# Fitting a nanobody to the strands of an archaeal enzyme

The surface this nanobody covers is a patch of beta strands bordered by loops and helices, with hydrophobic side chains lying among charged ones. It belongs to phosphopantetheine adenylyltransferase from a Candidatus Helarchaeota archaeon.

The target sequence, which may be one domain of the protein: MLHVVGVAGTFGPLHIGHEVLLRKAFEVGEKVLVALTTEAMLQRKELKEKIPPYDTRKEHLERFLKAEGFEGRYEIIPLDDPYGVAITLEEQEGIVTSEDTRKGAEKINKIRKERGMKPLKIFTIKLVSARDGKPISSTRMRKSEIDSEGNLKD

The starting nanobody: QVQLVESGGGLVQAGGSLRLSCAASGRISDFYVAGWFRQAPGKEREFVAAIFVTIGLTYYADSVKGRFTISRDNAKNTVYLQMNSLKPEDTAVYYCAATRGGGSRGRKPEDYDYWGQGTQVTVSS

Backbone model:
């Protein structure tokens, strides 16, 4: 088990794929930095106007994390850029990604190497599929295609 | 309405130690990061150290790493800066700061919403 790991996302709205990602972070890390995207990061998101405000997403995330029993083991921190504290915090040892976000962690490790920092250990989970075989995503929920567990909507 | 009040500054000989305290009027657990900055005469305010309030993870400016230790006591709503092996170049006004939001790295003054009035630290040779 690593001492400090990071995980990042918009988490708006939360779905079962996010829950798998978050649980993995607490499985491999004693302490978890949960980097939550601010509006600055959302400029290119499809249906960005349907993304809940930062504070709302944080409240929903807190509710999930507390219900899982992780209170005291996490800090939710704002993420204004793709790298956040991962390129400045030497004490971070790992990062948990999905298959579609792994490239970001590889870029972080390139920057960490350039700065003489130890590389993060990258843990990658498979994307969780909805009932139609396609990945669950918050964008699909915002489009009303699926619910938070991947069930299809008419 | 949160107020931050520093104490523990003073005059000390090079090689000596000081411990700064920063008392918050509200719950310090309502912030995600608390930290210390310093400003020497004629220079810009610079980052010294910060702590993630809940998990206790710390980080430091290169110039103080290994000599300074930041800590917190959430029950007392207080953040501390233990300064060891002090040098004349550590002479500055030290400011406590905290934030509930803001920038992603917590190393810039703009990343902090709440500030104390500062306490003078003078290191004589």
């Amino acid at each position: 088990m690593l001492h400090v790991v990071g995980v990042a996302g918009t988490f708006g709205p939360l779905h079962i794929g996010h829950e798998v990602l978050l649980r993995k972070a607490f499985e491999v890390g004693e302490k978890v930095l949960v980097a939550l995207t601010t509006e600055a990061m959302l400029q290119r998101k499809e249906l960005k106007e349907k993304i809940p405000p930062y504070d709302t997403r944080k409240e929903h995330l807190e509710r999930f994390l507390k219900a899982e029993g992780f209170e005291g083991r996490y800090e939710i921190i704002p993420l204004d850029d793709p790298y956040g504290v991962a390129i400045t915090l030497e004490e971070q040892e790992g990062i948990v990604t999905s298959e579609d976000t792994r490239k970001g962690a590889e870029k972080i490790n390139k920057i960490r190497k350039e700065r003489g920092m130890k590389p993060l250990k990258i843990f990658t989970i498979k994307l969780v599929s909805a009932r139609d075989g396609k990945p669950i995503s918050s964008t699909r929920m915002r489009k009303s295609e699926i619910d938070s567990e991947g069930n299809l909507k008419d | 309405q949160v107020q931050l009040v520093e104490s523990g500054g003073g005059l000390v000989q090079a090689g000596g130690s000081l411990r700064l305290s920063c008392a918050a009027s509200g719950r310090i657990s309502d912030f995600y990061v608390a930290g210390w900055f310093r400003q020497a005469p004629g220079k810009e305010r610079e980052f010294v150290a910060a702590i993630f309030v809940t998990i206790g993870l710390t980080y430091y400016a290169d110039s103080v790493k290994g000599r300074f230790t930041i800590s917190r006591d959430n029950a007392k709503n207080t953040v501390y800066l233990q300064m060891n092996s002090l040098k004349p170049e550590d002479t500055a006004v030290y400011y406590c700061a905290a934030t509930r939001g803001g920038g992603s790295r917590g190393r810039k003054p703009e990343d902090y919403d709440y500030w104390g009035q500062g306490t003078q630290v003078t290191v004589s040779s």

Every structure and binding outcome here comes from computation, with nothing measured in a lab.

At the start, the binder's CDR2 loop lies across the strands. Its Phe52 rests on target Leu33, Glu75 and Ile77, while its Thr54 and Ile55 make backbone hydrogen bonds to Glu75. Tyr32 from CDR1 sits alongside, and CDR3 reaches the target's Asp80 and Asp81. Each design is made from, and compared with, the best so far, called the parent sequence.

## CDR3 and the center of CDR2

What happens when binder Ser104 changes to Ile? The design ranks lower. This CDR3 serine lies against target Leu79 and hydrogen bonds to Asp80 and Asp81. Isoleucine has no hydroxyl to offer that acidic stretch, a plausible cost, though the design yields no reliable pose to check.

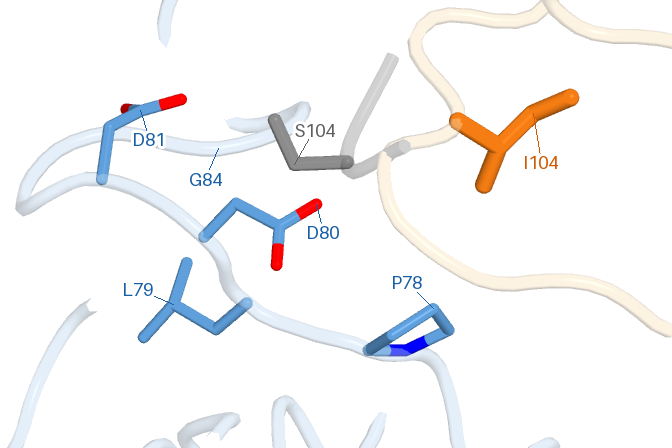
Ser104 to Ile near target Leu79, Asp80 and Asp81, with the old side chain gray, the new one orange and target residues blue. In every panel, a dashed line is a polar contact in that particular model; only those that persist from model to model count as bonds in the text.

How does the binder fare with Ile55 to Val and Arg107 to Gly? The pair is expected to reduce affinity sharply. Ile55 nestles among target Lys31, Leu33, Arg73 and Tyr74, whereas Arg107 only grazes Thr88. The shorter valine may fill its site less well, but no convincing complex emerges and the two effects cannot be separated.

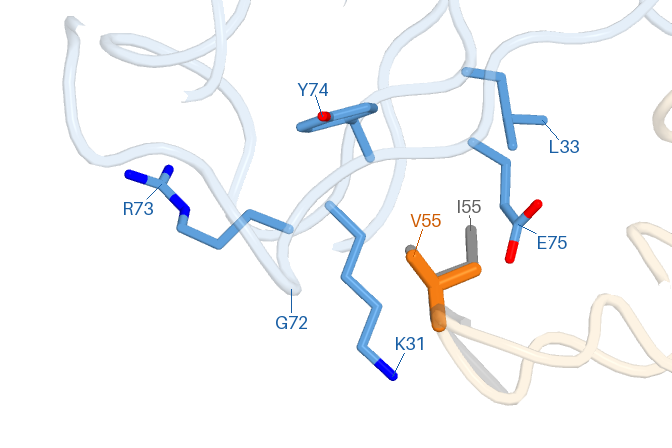
Ile55 to Val among target Lys31, Leu33, Arg73, Tyr74 and Glu75.

What about binder Ile55 to Glu on its own? It ranks far lower, with no dependable pose. Target Lys31 and Arg73 might seem to invite an acid, but Glu75 is close too, and the site probably favors hydrophobic packing over a partly buried charge.

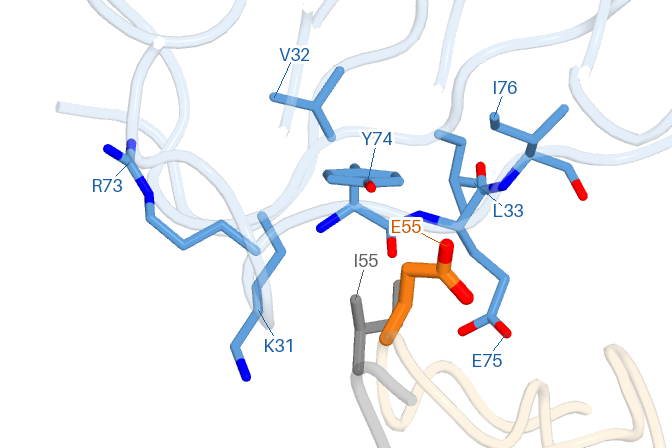
Ile55 to Glu, laid onto the parent's pose, beside target Lys31, Leu33, Arg73 and Glu75.

Does binder Arg100 to Leu make a difference? Predicted affinity falls steeply, and the nanobody can no longer be placed with confidence. This CDR3 arginine only brushes target Lys58, so its contacts do not explain the loss.

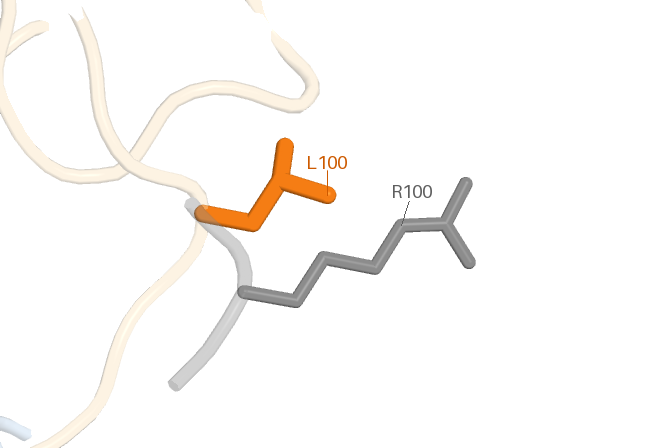
Arg100 to Leu, with no target residue near enough to draw.

What do binder Thr54 to Arg and Arg100 to Ala do together? They are expected to enhance affinity, and this design becomes the parent sequence. Thr54 touches target Gly72 and hydrogen bonds to Glu75. Arginine keeps the backbone bond, lies along Glu75 and reaches Glu62 for a salt bridge, while Ala100 just skims target Pro78.

Elsewhere, binder Arg105 gains contact with target Thr88, Ile55 leaves target Leu33, and Ser104 loses its bonds to Asp80 and Asp81. A long, positive side chain among glutamates is an appealing explanation for the gain, but neither replacement is tested alone.

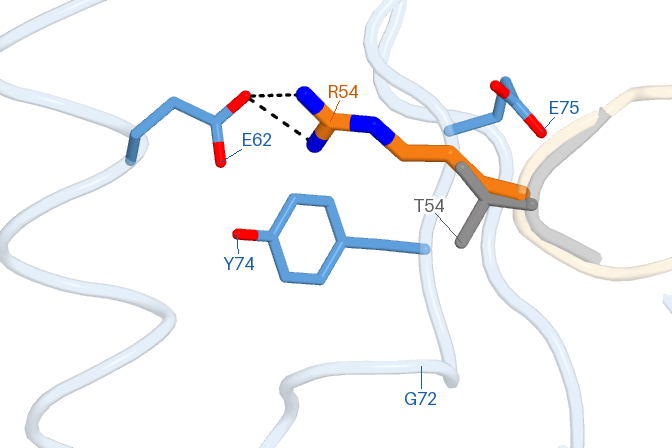
Thr54 to Arg with target Glu62, Gly72, Tyr74 and Glu75.

## The hydrophobic face and its borders

Where do binder Phe52 to Trp and Tyr59 to Ile leave the design? Far below the parent sequence, and without a trustworthy pose. Phe52 spans target Leu33, Glu75, Ile77 and Leu89, and Tyr59 also leans on Leu89. Tryptophan may crowd the site, or isoleucine may lack the tyrosine's reach.

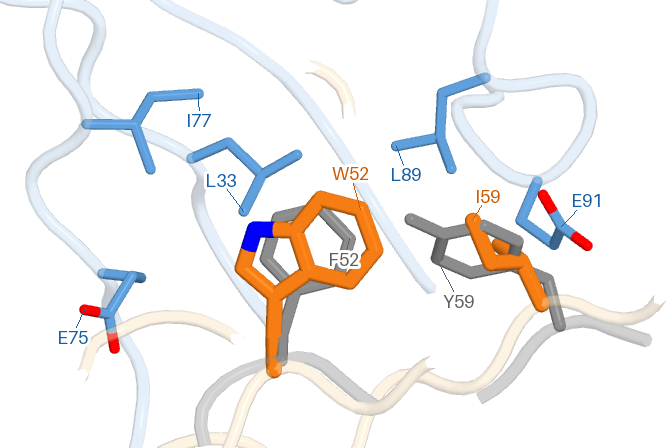
Phe52 to Trp and Tyr59 to Ile against target Leu33, Glu75, Ile77, Leu89 and Glu91.

And binder Phe52 to Leu with Arg105 to Leu? This design ranks much lower. Leu52 makes only glancing contact with target Leu33 and Glu75. Leu105 settles on target Val85 and Leu89, giving up the arginine's salt bridge to Asp81 and its contact with Thr88.

Binder Tyr32 also comes away from target Ile77 and Pro78. At target Glu75, Arg54 gains a salt bridge, but Ile55 trades its backbone bond for packing. The phenyl ring may help seat these neighbors, although either replacement could be responsible.

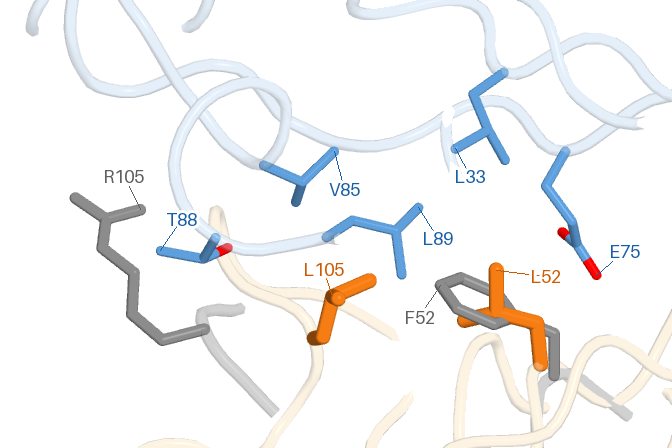
Phe52 to Leu and Arg105 to Leu, with the parent laid onto the new pose, near target Leu33, Glu75, Val85 and Leu89.

How does binder Ser104 to Ile behave in the current parent sequence? It is expected to reduce affinity greatly. The serine now only brushes target Val85, and isoleucine packs against Ile77. That added hydrophobic contact does not account for the drop, a reminder that a new contact need not improve a design.

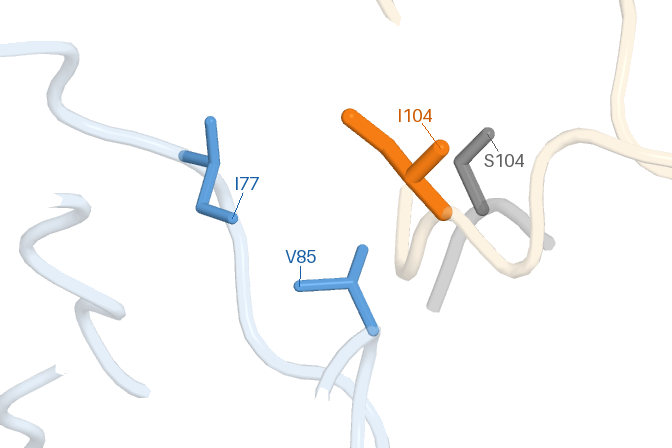
Ser104 to Ile beside target Ile77 and Val85.

What follows from binder Tyr32 to Trp and Leu57 to Gln? The design ranks far lower and has no well-defined pose. Tyr32 covers target Glu75, Ile77 and Pro78, and Leu57 meets Val4 and Glu91. A bulkier ring at the first site or a polar amide at the second could spoil the fit.

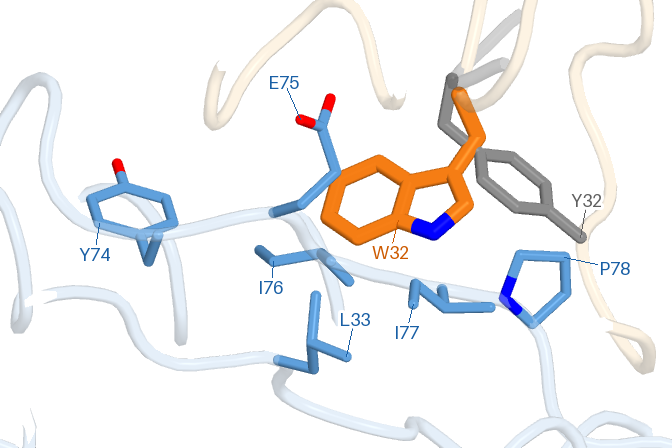
Tyr32 to Trp, laid onto the parent's pose, by target Glu75, Ile77 and Pro78.

## Around Glu75 and the flanking helices

What is the effect of binder Arg54 to Tyr? A large loss of predicted affinity, with no reliable placement on the target. Tyrosine could in principle keep the backbone bond to target Glu75, but it cannot form the salt bridge to Glu62. Charge and flexible reach seem to matter more here than bulk.

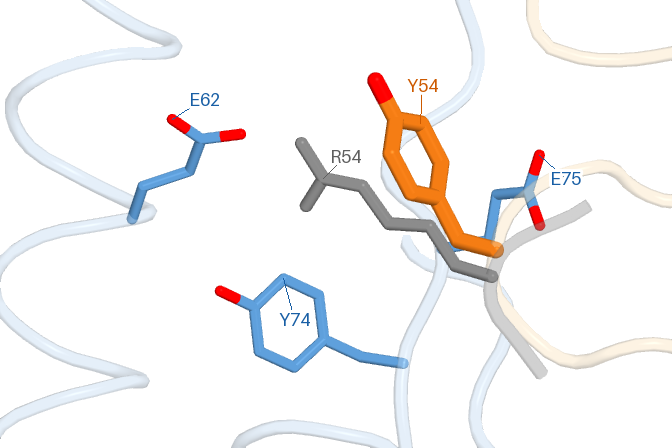
Arg54 to Tyr with target Glu62, Tyr74 and Glu75.

How about binder Val53 to Leu with Arg105 to Asp? The design ranks higher, and both replacements pass into the parent sequence. Where Val53 hardly reaches target Glu75, Leu53 makes a backbone hydrogen bond to it. Leucine's side chain cannot hydrogen bond, so any contribution probably comes through positioning the loop.

Asp105 hydrogen bonds to target Thr88, in place of the arginine's packing there and its salt bridge to Asp81. That bridge is apparently dispensable in this setting, though the credit belongs to the pair.

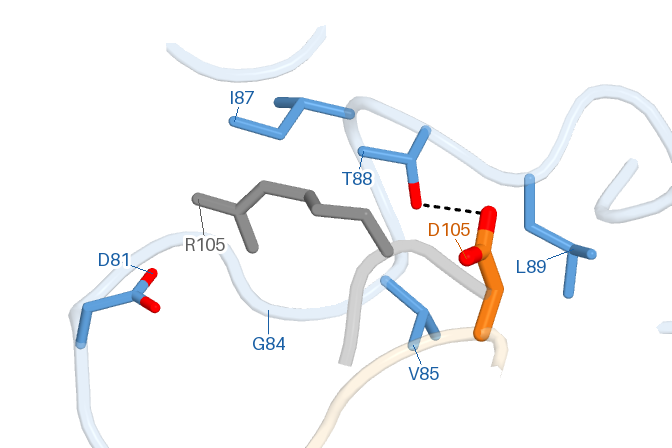
Arg105 to Asp near target Asp81, Val85, Thr88 and Leu89.

Does binder Ser29 to Asp, in CDR1, change anything? It is expected to enhance affinity and is carried forward. Neither residue holds a lasting contact with the target, but the neighboring binder Asp30 gains a salt bridge to Lys58 on a target helix. The benefit may therefore be indirect. It comes even though Asp30 also nears the like-charged target Asp55 and Phe52 loses touch with target Leu33.

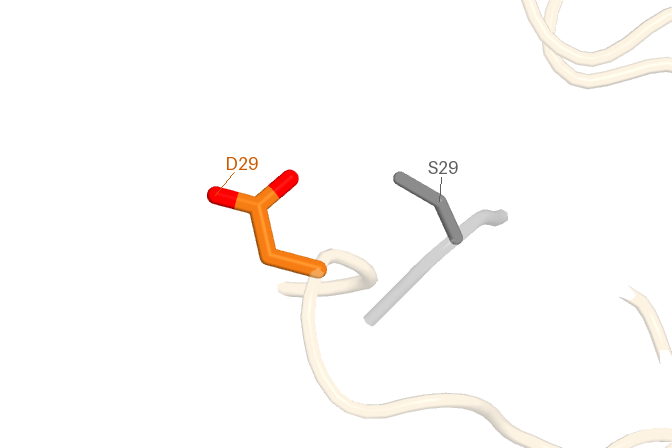
Ser29 to Asp, with the parent laid onto the new pose and no target residue close enough to draw.

## CDR3 beside Val85 and Thr88

What if binder Ser104 to Ile comes with Gly106 to Leu? Predicted affinity is essentially unchanged, so the parent sequence stays. Ser104 skims target Ile77 and Val85, and Gly106 has no stable partner. In their place, Ile104 makes a backbone hydrogen bond to target Thr88 and Leu106 rests on Val85.

Meanwhile, binder Asp105 exchanges its hydrogen bond to Thr88 for packing, and Phe52 shifts from target Ile77 to Leu33. The gains and losses may simply cancel.

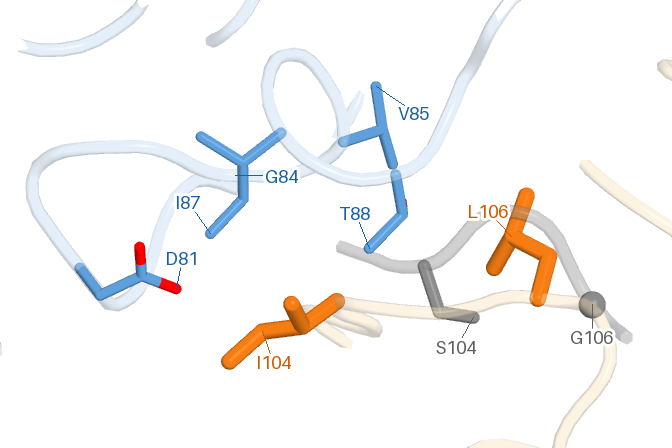
Ser104 to Ile and Gly106 to Leu near target Asp81, Val85 and Thr88.

How do binder Thr58 to Ala and Ser104 to Ile compare? They rank lower than the parent sequence. Position 58 goes from no persistent contact to a faint one with target Glu91, and Ile104 only grazes Gly84, Val85 and Thr88.

Binder Phe52 regains target Leu33, but salt bridges disappear between Arg54 and target Glu75 and between Arg107 and target Glu91. Asp105 again touches Thr88 without a hydrogen bond. These polar losses plausibly outweigh the added packing.

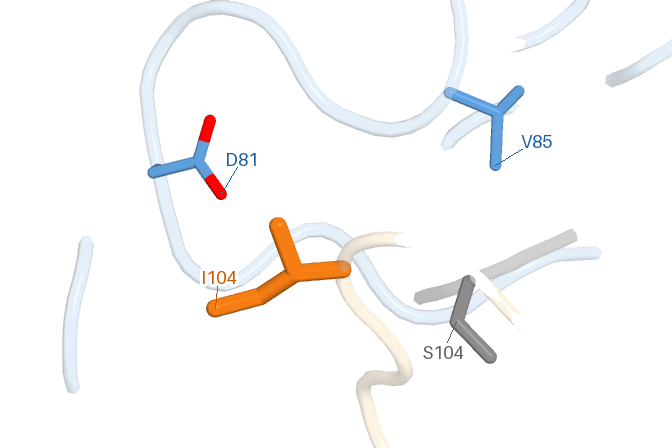
Ser104 to Ile with target Asp81 and Val85.

What comes of pairing binder Ile28 to Thr with Ser104 to Ile? The combination is expected to reduce affinity. Position 28 has no consistent target contact before or after, and Ile104 lightly meets target Val85 and Thr88. Binder Phe52 picks up target Leu33, while Asp105's hydrogen bond to Thr88 gives way to packing, which may be part of the cost.

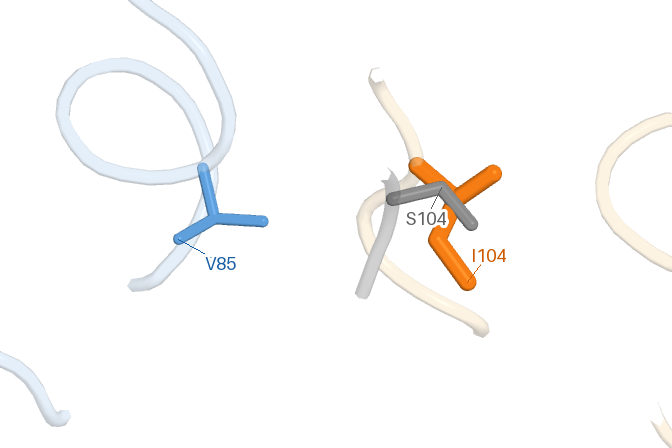
Ser104 to Ile next to target Val85.

And binder Ser104 to Ile with Asp111 to Glu? This design ranks far lower. Ile104 again scarcely reaches target Val85 and Thr88, and neither acid at 111 steadily engages the target.

The clearer changes lie elsewhere. Binder Leu53 loses its backbone bond to target Glu75, and Phe52 moves from Ile77 to Leu33. On the other hand, Arg54 gains a salt bridge to target Glu62 and Asp30 draws away from target Asp55. A less well seated CDR2 is possible, but these mixed changes leave the size of the drop unexplained.

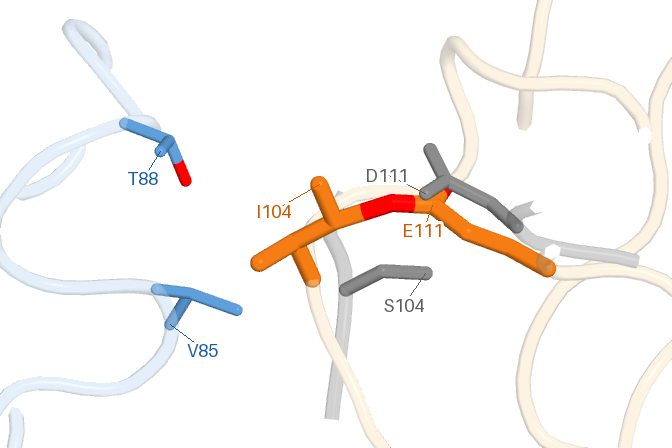
Ser104 to Ile and Asp111 to Glu, shown with target Val85 and Thr88.

## CDR2 from Lys31 to Glu91

What do binder Ile55 to Tyr and Tyr59 to Lys bring? They are expected to reduce affinity severely, and no credible pose results. Ile55 fits against target Lys31, Arg73, Tyr74 and Glu75, while Tyr59 covers Leu89 and Glu91. A ring may be too large for the first site. Lysine could pair with Glu91, but it lacks tyrosine's flat packing surface.

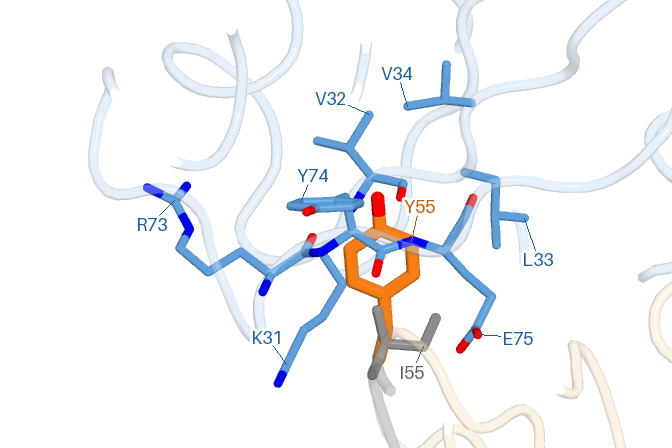
Ile55 to Tyr, laid onto the parent's pose, among target Lys31, Leu33, Arg73, Tyr74 and Glu75.

## The whole interface

The best design is the one that adds Ser29 to Asp on top of Val53 to Leu, Thr54 to Arg, Arg100 to Ala and Arg105 to Asp. It ranks far higher than the starting nanobody, and its interface is predicted with confidence.

Its sequence: QVQLVESGGGLVQAGGSLRLSCAASGRIDDFYVAGWFRQAPGKEREFVAAIFLRIGLTYYADSVKGRFTISRDNAKNTVYLQMNSLKPEDTAVYYCAATAGGGSDGRKPEDYDYWGQGTQVTVSS

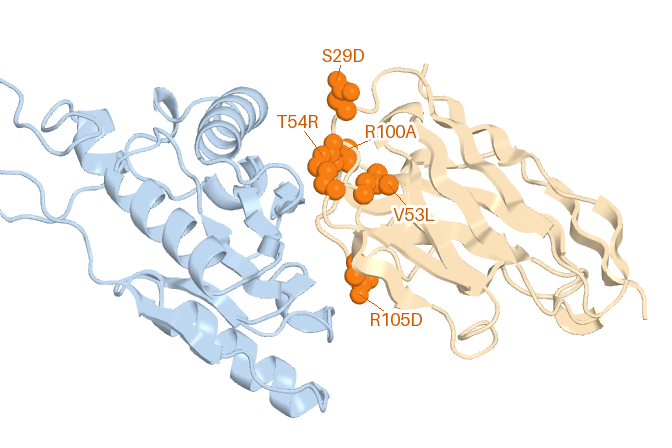
The final complex, with the target pale blue, the binder pale orange and side chains that differ from the start as orange spheres.

The predictions favor a binder whose CDR2 is anchored on target Glu75, with backbone hydrogen bonds from Leu53, Arg54 and Ile55. Position 54 suits a long, positive side chain that can pair with a target glutamate, and 55 suits isoleucine's branched hydrocarbon. Around them, binder Tyr32 and Phe52 lay aromatic rings on target Ile77, while Leu57 and Tyr59 cover target Leu89 and Glu91.

At the rim, the favored contacts are polar: binder Asp30 with target Lys58, Asp105 with target Thr88 and Arg107 with target Glu91. Aspartate is also preferred at binder position 29, despite having no steady contact of its own.

The binder replacements that the predictions disfavor individually are glutamate at 55, tyrosine at 54, leucine at 100 and isoleucine at 104, where no design improves on the small, polar serine. Resizing or removing the rings at 32, 52 and 59 also looks risky, though that evidence comes only from paired replacements.